A binder at this site has to satisfy a chemically mixed surface, where greasy side chains lie among amides, charges and exposed backbone. Covering a polar group costs it its water, so something must offer a hydrogen bond in return. The target is a DUF6795 domain-containing protein from Bowmanella, and the binder is a 76-residue minibinder. All structures and binding effects here are computed, not measured, and may be mistaken.

Target sequence: MGLFSKSMFTEVEGVVLLNGEPVEGAEVISSYDWSAKDEKKSKTVTTDKNGRFFFEEWKSQSILSLVFPMQPVISQKIIIRFKGEEYTAWRNIKNTYGTGDEVGKAPIRIECDLESEFKEQIEGGYYGICKIAD

Starting binder: KIIIIDLIVPTKKGRSYPFTFYMYVKDDFDDEDLKILLNNQIRRGRRLAKKLDGDDSDDDLEYLKYPVEYKITIIN

A model of the two together, with the target as the first chain:
């Protein structure tokens, strides 16, 4: 059995808005936590003048078996911080290793209006304030 | 610890399909994480049951009308 690269969190392209207007300078924190390996990583970026942020795909190298019925449990979070407030953009548990498996495509494109309600985003199967963007 | 989620997934054709999913989680896996995990397995179970019924429609959301029975077992 060879070493295999596994997707912990598909590439994300997003925009932060406040009532439809771009938010510059918001902190956006992406992280994953892979329970079976006790492997965690985190990265913080800042939104640009158009409110945009970008995270490259998180990958992990592991020979942890693909031959058993156990599903991976990869906790994924994206948190937005702006003016002392914290917003959950994305909260999900990825149960497969494939790129694009979260919402069926790569990159994941999300639109995060800070006035939006935290809820289950039915279209994408994750929780947060962000909607899937085309 | 190991979480075992057993589902009984009904379909619109009146059939029910059993599924069992096994996962390793950390000891600090909290109740909110468990809710997310459970919901994800319910969604997966519904897609599998729909496929087993031969239903190729894009009507995944219609299956939300059919409640899924579940049992969670935690092995420490």
């Amino acid at each position: 059995m060879g070493l295999f690269s596994k997707s912990m969190f598909t590439e994300v392209e997003g925009v932060v808005l406040l009532n439809g207007e771009p938010v510059e300078g918001a902190e956006v924190i992406s992280s994953y936590d892979w329970s079976a390996k006790d492997e965690k990583k985190s990265k913080t970026v800042t939104t640009d003048k158009n409110g945009r942020f970008f995270f490259e795909e998180w990958k992990s190298q592991s020979i942890l078996s693909l031959v058993f019925p156990m599903q991976p449990v990869i906790s994924q979070k994206i948190i937005i911080r702006f003016k002392g407030e914290e917003y959950t953009a994305w909260r999900n548990i990825k149960n497969t290793y494939g790129t694009g498996d979260e919402v069926g495509k790569a990159p994941i494109r999300i639109e995060c209006d800070l006035e939006s309600e935290f809820k289950e985003q039915i279209e994408g199967g994750y929780y947060g304030i962000c909607k899937i963007a085309d | 610890k190991i979480i075992i989620i057993d589902l009984i997934v009904p379909t619109k054709k009146g059939r029910s399909y059993p599924f069992t999913f096994y996962m390793y989680v950390k000891d600090d896996f909290d109740d909110e994480d468990l809710k997310i995990l459970l919901n994800n397995q319910i969604r997966r179970g519904r897609r599998l049951a729909k496929k087993l019924d031969g239903d190729d429609s894009d009507d995944d959301l219609e299956y939300l009308k059919y409640p899924v029975e579940y049992k969670i077992t935690i092995i420490n």

Each design alters the binder in the best design so far and is compared with it. Residues belong to the binder unless marked as the target's.

Q: Does the design with p.Ile2Leu, p.Asp30Gln, p.Ile36Glu and p.Arg43Tyr gain or lose predicted affinity relative to the start?

A: It loses predicted affinity and is dropped. Ile2 rested on target Met70, Asp30 paired with target Arg91, and Arg43 grazed target Gly124 and Gly125. Ile36, in the first helix, lay against target Arg91, Asn92, Ile93 and Tyr127. Burying a charge there could be costly, but the new pose is too uncertain to tell.

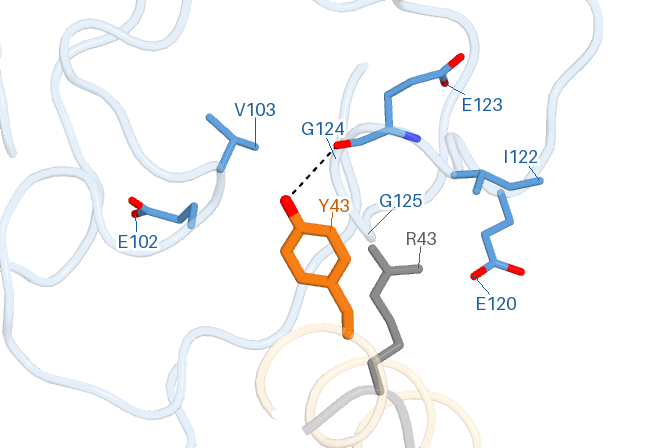
Close-up of p.Arg43Tyr near target Val103, Gly124 and Gly125, with the old side chain gray, the new one orange and target residues blue. Only one of the repeated predictions is pictured each time, with dashes for its possible hydrogen bonds; the text follows the consensus of the predictions, so the two can differ.

Q: Would p.Val25Ala, p.Glu32Ser and p.Ile36Pro together count as affinity-maturing?

A: No, they erode predicted affinity, and the start stays. No reliable pose emerges. Alanine offers less surface to target Val73, serine cannot keep the salt bridge to target Arg91, and proline may distort the helix. Any of these could contribute.

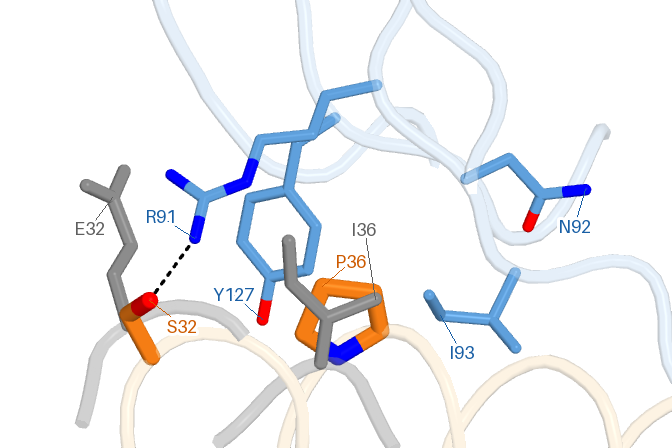
Close-up of p.Ile36Pro and p.Glu32Ser with target Arg91, Asn92, Ile93 and Tyr127.

Q: What would you expect p.Tyr24Leu, p.Ile36Tyr and p.Leu37Phe to do to the strength of binding, if anything?

A: Probably weaken it, so they are discarded. Tyr24, in the second strand, touched target Met70, while Ile36 and Leu37 both met target Ile93. Aromatic rings may be too bulky for that patch, though the model cannot place this design with confidence.

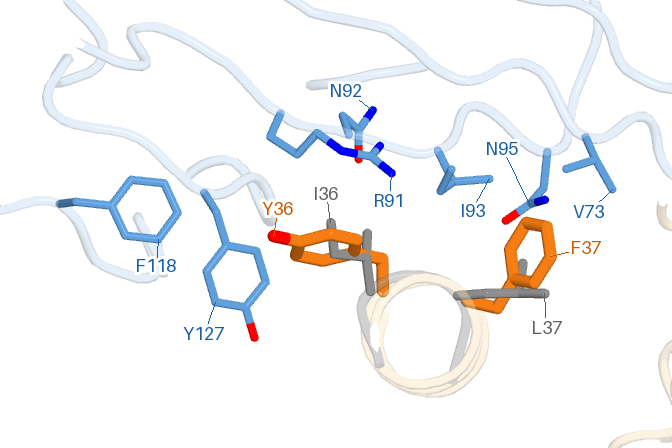
Close-up of p.Ile36Tyr and p.Leu37Phe around target Arg91, Ile93 and Tyr127.

Q: How would you characterise the impact of p.Tyr22Arg on the bound state?

A: The modelled bound state is essentially unaltered, and Tyr22 stays. Both residues lean on target Met70 and form a backbone-to-backbone hydrogen bond with target Gln71. That bond needs no particular side chain, and arginine's long hydrocarbon stem can plausibly replace the ring.

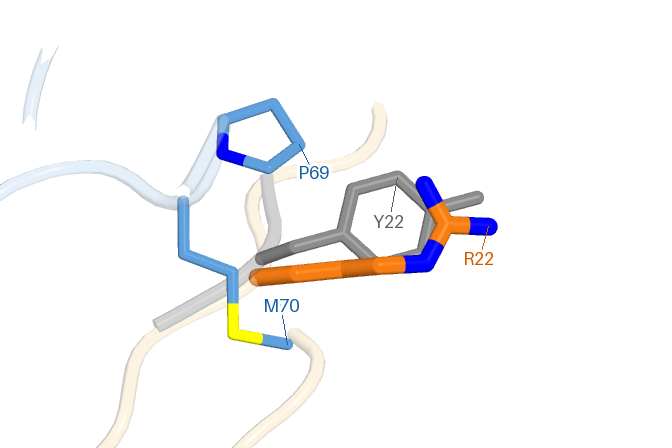
Close-up of p.Tyr22Arg beside target Pro69 and Met70.

Q: Can you tell whether p.Phe21Gln, p.Asn40Thr and p.Arg44Lys bring a gain or a loss of affinity?

A: Neither is predicted, and the start is retained. Phe21 lay on target Gln71, which Arg44 only brushed, and Asn40 hydrogen-bonded to target Asn92 and the backbone of target Ile93. The new pose is uncertain, so the tie is weak evidence that these contacts are dispensable.

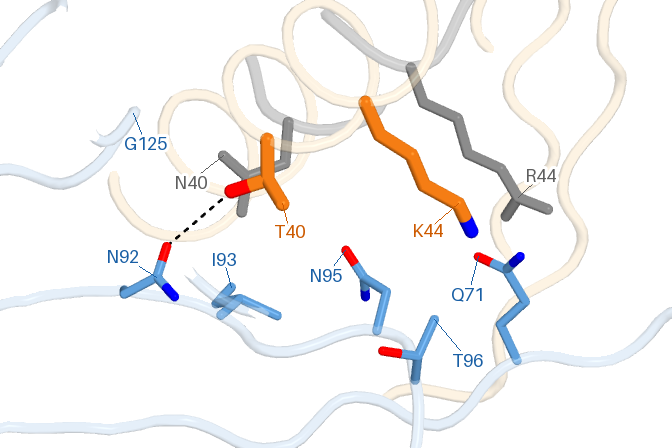
Close-up of p.Asn40Thr and p.Arg44Lys with target Gln71, Asn92, Ile93 and Thr96.

Q: Would p.Met23His, p.Arg47Lys and p.Leu61Lys be considered affinity-maturing changes?

A: Yes, they mature predicted affinity, and all are carried forward. In the second strand, His23 keeps methionine's contact with target Val73 and also reaches target Gln71. A polar ring suits a spot between a hydrocarbon and an amide. Positions 47 and 61 make no lasting contact, so His23 is the likeliest contributor, although it is not tested alone.

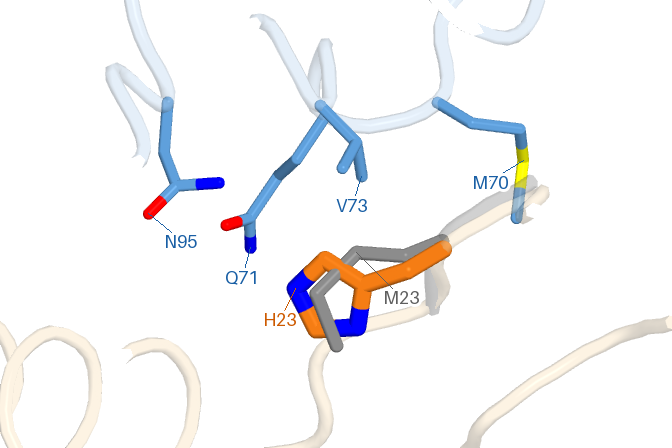
Close-up of p.Met23His with target Met70, Gln71, Val73 and Asn95.

Q: What effect on binding strength would you expect from p.Leu37Ile, p.Asn40Asp and p.Arg44Met?

A: Probably a large weakening, and they are rejected. The model finds no dependable pose. Leu37 touched target Ile93, and Arg44 had come to hydrogen-bond with target Gln71, which methionine cannot match. Aspartate also lacks the hydrogen-bond donor of Asn40 and may bury a charge beside the target's Ile93 backbone.

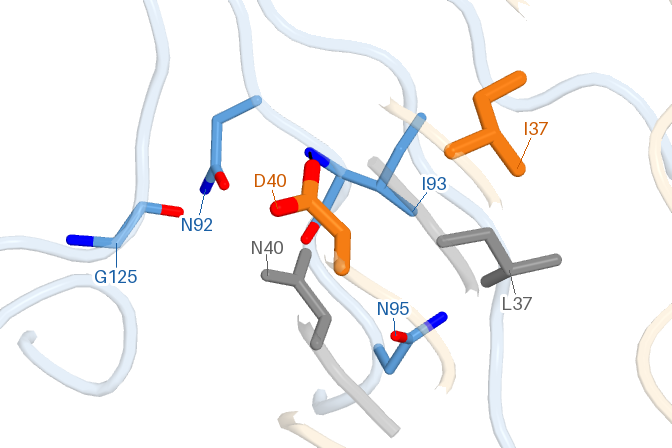
Close-up of p.Asn40Asp and p.Leu37Ile near target Asn92, Ile93 and Asn95.

Q: How do p.Tyr22Phe, p.Tyr24Met and p.Gln41Leu affect the bound state?

A: Its predicted stability is about the same, so none is kept. Phe22 preserves the contacts of Tyr22, suggesting that the hydroxyl is unnecessary. Met24 only skims target Met70, and Leu41 gives up a hydrogen bond to target Asn95. New packing elsewhere, including Leu37 against target Asn95, may compensate.

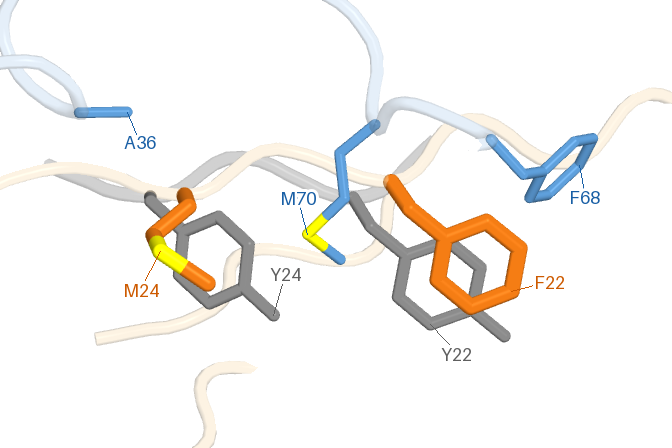
Close-up of p.Tyr22Phe and p.Tyr24Met with target Ala36, Phe68 and Met70.

Q: Does the design carrying p.Lys1Met, p.Lys35Pro, p.Asn39Ser and p.Arg43Tyr lose or gain affinity?

A: It gains predicted affinity and becomes the best design so far. Asn39 in the first helix bonded to target Tyr127, whereas Ser39 bonds to target Glu120, whose carboxylate is a good partner for a hydroxyl. Pro35 grazes target Tyr127 as lysine did, and neither Met1 nor Tyr43 holds a contact. The serine may help, but the credit cannot be divided.

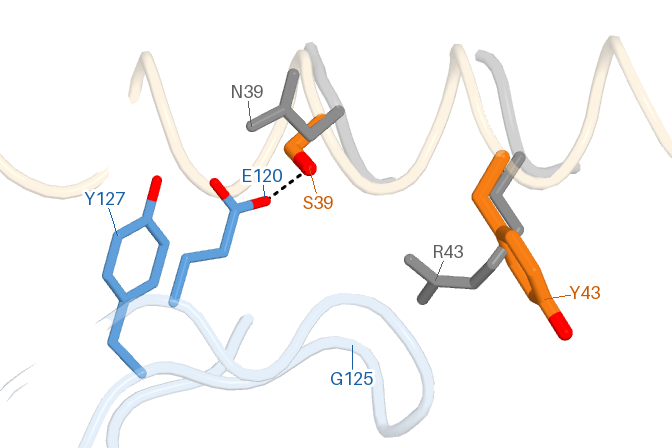
Close-up of p.Asn39Ser and p.Arg43Tyr with target Glu120, Gly125 and Tyr127.

Q: Is p.Asn40Ser an affinity-maturing change?

A: Yes, predicted affinity rises greatly, and the change is kept. Ser40 retains the hydrogen bond to the target's Ile93 backbone, trades target Asn92 for Asn95, and adds a backbone-to-backbone bond with target Gly125. Tyr43 now settles on target Val103 and Gly125 and bonds to that valine's backbone, although Asp30 loses its salt bridge to target Arg91.

A small, neutral side chain seems to let the helix sit closer. Branched threonine and charged aspartate brought no such gain, though both came with other changes in earlier backgrounds.

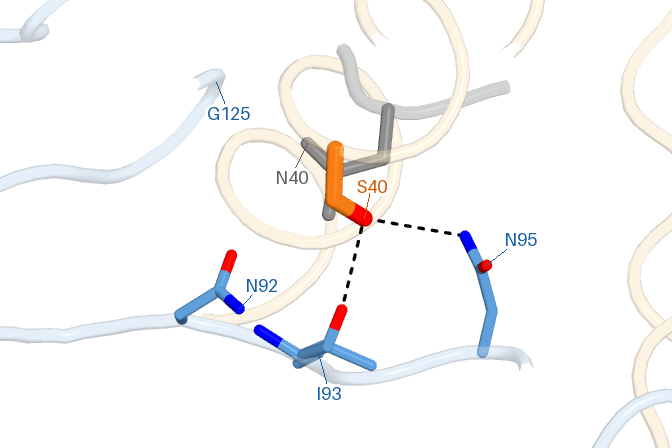
Close-up of p.Asn40Ser with target Asn92, Ile93, Asn95 and Gly125.

Q: What would you expect p.Ser16Lys, p.Arg44Leu and p.Leu52Glu to do to binding?

A: Probably weaken it, so the best design so far stands. Leu44 lies against target Thr96 as Arg44 did, and positions 16 and 52 have no stable target contact before or after. The contacts do not explain the loss.

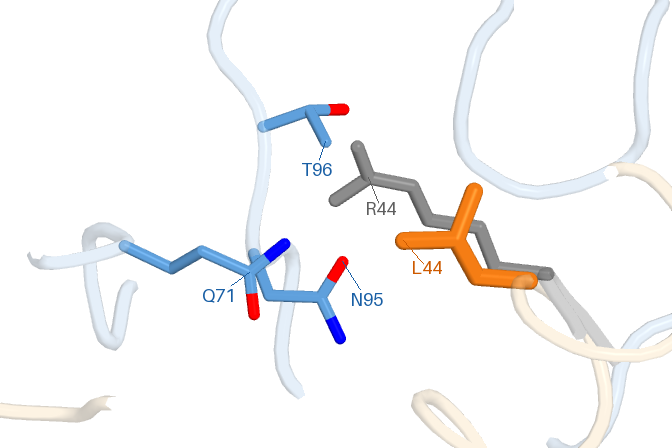
Close-up of p.Arg44Leu near target Gln71, Asn95 and Thr96.

Q: How would you characterise the impact of p.Tyr22Gln, p.Asp33Glu and p.Arg46Lys on the bound state?

A: It is predicted to be strongly destabilised, and the changes are dropped. No trustworthy pose remains. Tyr22 covered target Pro69 and Met70, Asp33 formed a salt bridge with target Arg91, and Arg46 just reached target Ile122. Glutamine may offer less nonpolar surface than tyrosine, phenylalanine or arginine, or the longer glutamate may misplace the charge.

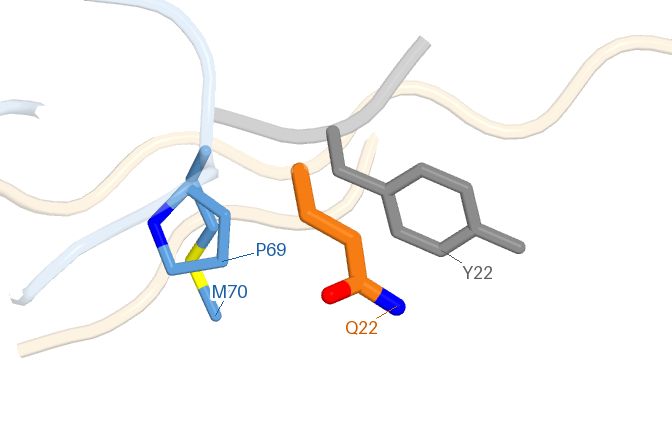
Close-up of p.Tyr22Gln beside target Pro69 and Met70.

Q: Does p.Arg44Leu on its own lose or gain affinity?

A: It loses predicted affinity, so Arg44 stays. Arginine rests on target Thr96, while leucine here only brushes target Gln71, Asn95 and Thr96. A long, flexible side chain with a polar tip may suit these polar neighbours better than a short, greasy one.

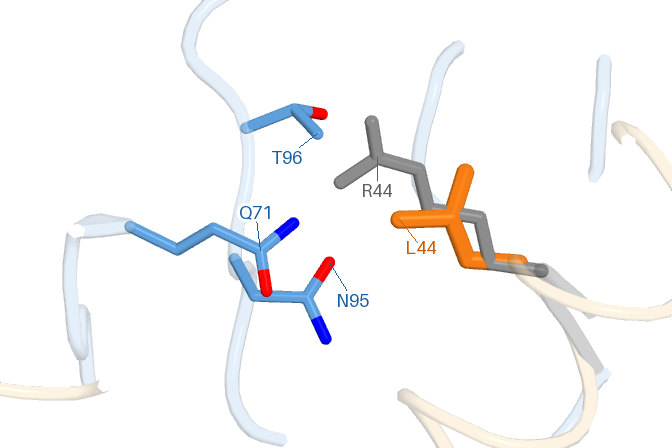
Close-up of p.Arg44Leu with target Gln71, Asn95 and Thr96.

Q: Would p.Ser39Asn, p.Gln41Ala and p.Tyr43Arg mature affinity?

A: No, they erode predicted affinity severely and are discarded. Asn39 loses serine's bond to target Glu120, and Ala41 loses a light touch on target Gln71 and Asn95. Arg43 bonds to the backbone of target Gly124 and Gly125 but abandons tyrosine's contacts with target Val103 and Glu123. His23 also loses a hydrogen bond to target Gln71. Together this suggests that Ser39 and Tyr43 matter, without separating their roles.

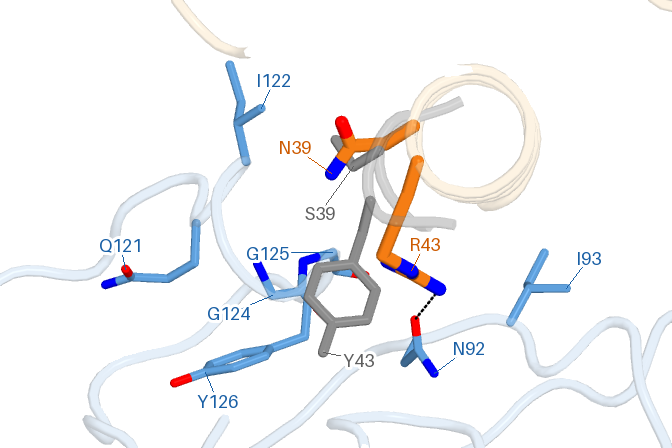
Close-up of p.Tyr43Arg and p.Ser39Asn near target Ile122, Gly124 and Gly125.

Q: What, if anything, would you expect p.Asp59Asn to do to the strength of binding?

A: Probably nothing, and it is not adopted. This loop position makes no persistent target contact with either side chain, so removing its charge disturbs no evident pairing.

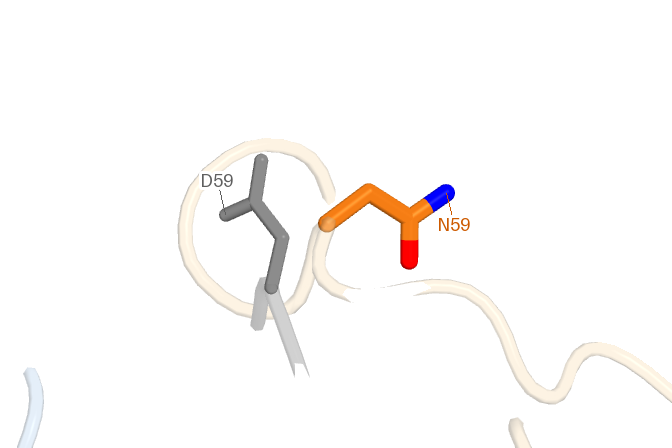
Close-up of p.Asp59Asn, with no target residue near enough to draw.

Q: What is the impact of p.Asp56Lys, p.Asp60Leu and p.Tyr70His on the bound state?

A: The modelled bound state is stabilised, and all are carried forward. Positions 56 and 60 lie in a loop and 70 in the third strand, none in sustained contact with the target. Elsewhere, Ser39 gains packing on target Tyr127 and Lys61 leaves target Glu123. The contacts give no clear explanation, though an effect through the binder's fold or overall charge is possible.

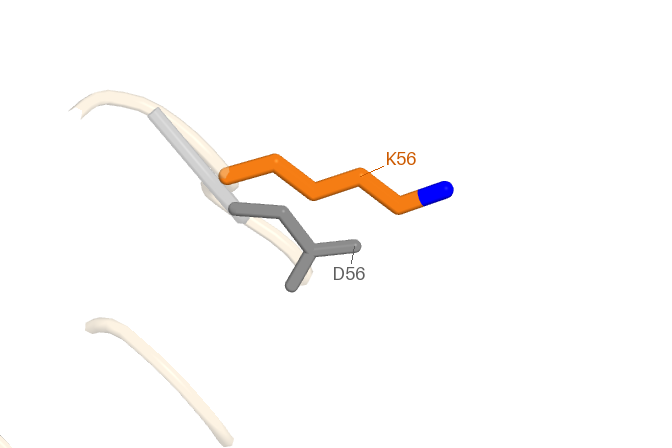
Close-up of p.Asp56Lys, with no target residue near enough to draw.

Q: Do p.Arg44Leu, p.Leu52Glu and p.Tyr66Phe give a gain or a loss of affinity?

A: Neither, by prediction, and they are not kept. Leu44 again loosens the contact with target Thr96, and positions 52 and 66 stay clear of the target. A new backbone hydrogen bond from Ser40 to target Asn95 may offset this, so leucine's predicted cost seems to depend on context.

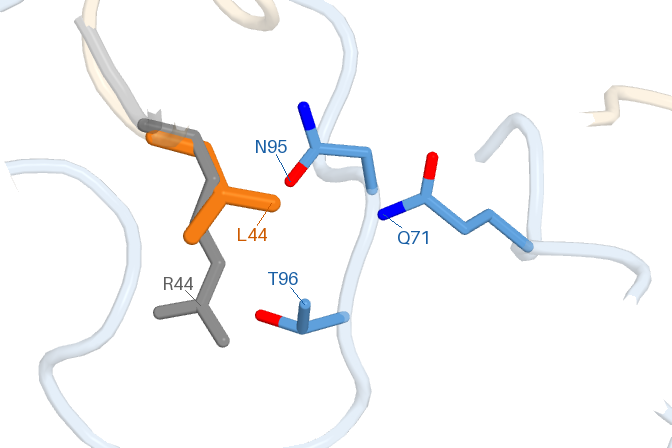
Close-up of p.Arg44Leu alongside target Gln71, Asn95 and Thr96.

The best design overall is the one that adds p.Asp56Lys, p.Asp60Leu and p.Tyr70His to the earlier retained changes. It is predicted to bind far better than the start, with a confidently modelled interface.

Final binder: MIIIIDLIVPTKKGRSYPFTFYHYVKDDFDDEDLPILLSSQIYRGRKLAKKLDGDKSDDLKEYLKYPVEHKITIIN

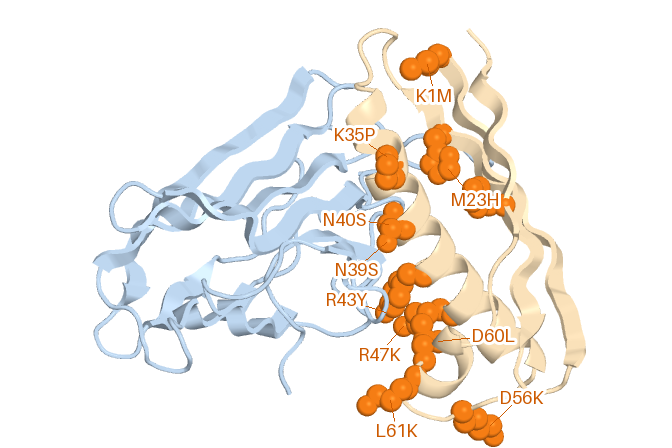
The whole final complex, with the target pale blue, the binder pale orange and side chains that differ from the start as orange spheres.

The predictions favor a binder that grips this target with both a strand and a helix. Along the strand, position 22 bonds through its backbone to target Gln71 and suits a ring or long side chain over target Met70. His23 serves both target Gln71 and Val73, Val25 covers that same valine, and Lys26 pairs with target Asp38.

On the helix, the clearest preference is for serine at 40, small enough to approach the target's Ile93 and Gly125 backbone. The models also favor Ser39 facing target Glu120, Tyr43 lying over target Val103 and the glycine-rich loop, and Arg44 against target Thr96. Aliphatic Ile36 and Leu37 cover target Ile93, while Asp33 pairs with target Arg91.

The predictions argue against leucine at 44 and against returning to asparagine at 40. More tentatively, since these changes came in groups, they disfavor charge, proline or a bulky ring at 36, aspartate at 40, and glutamine at 22 together with glutamate at 33.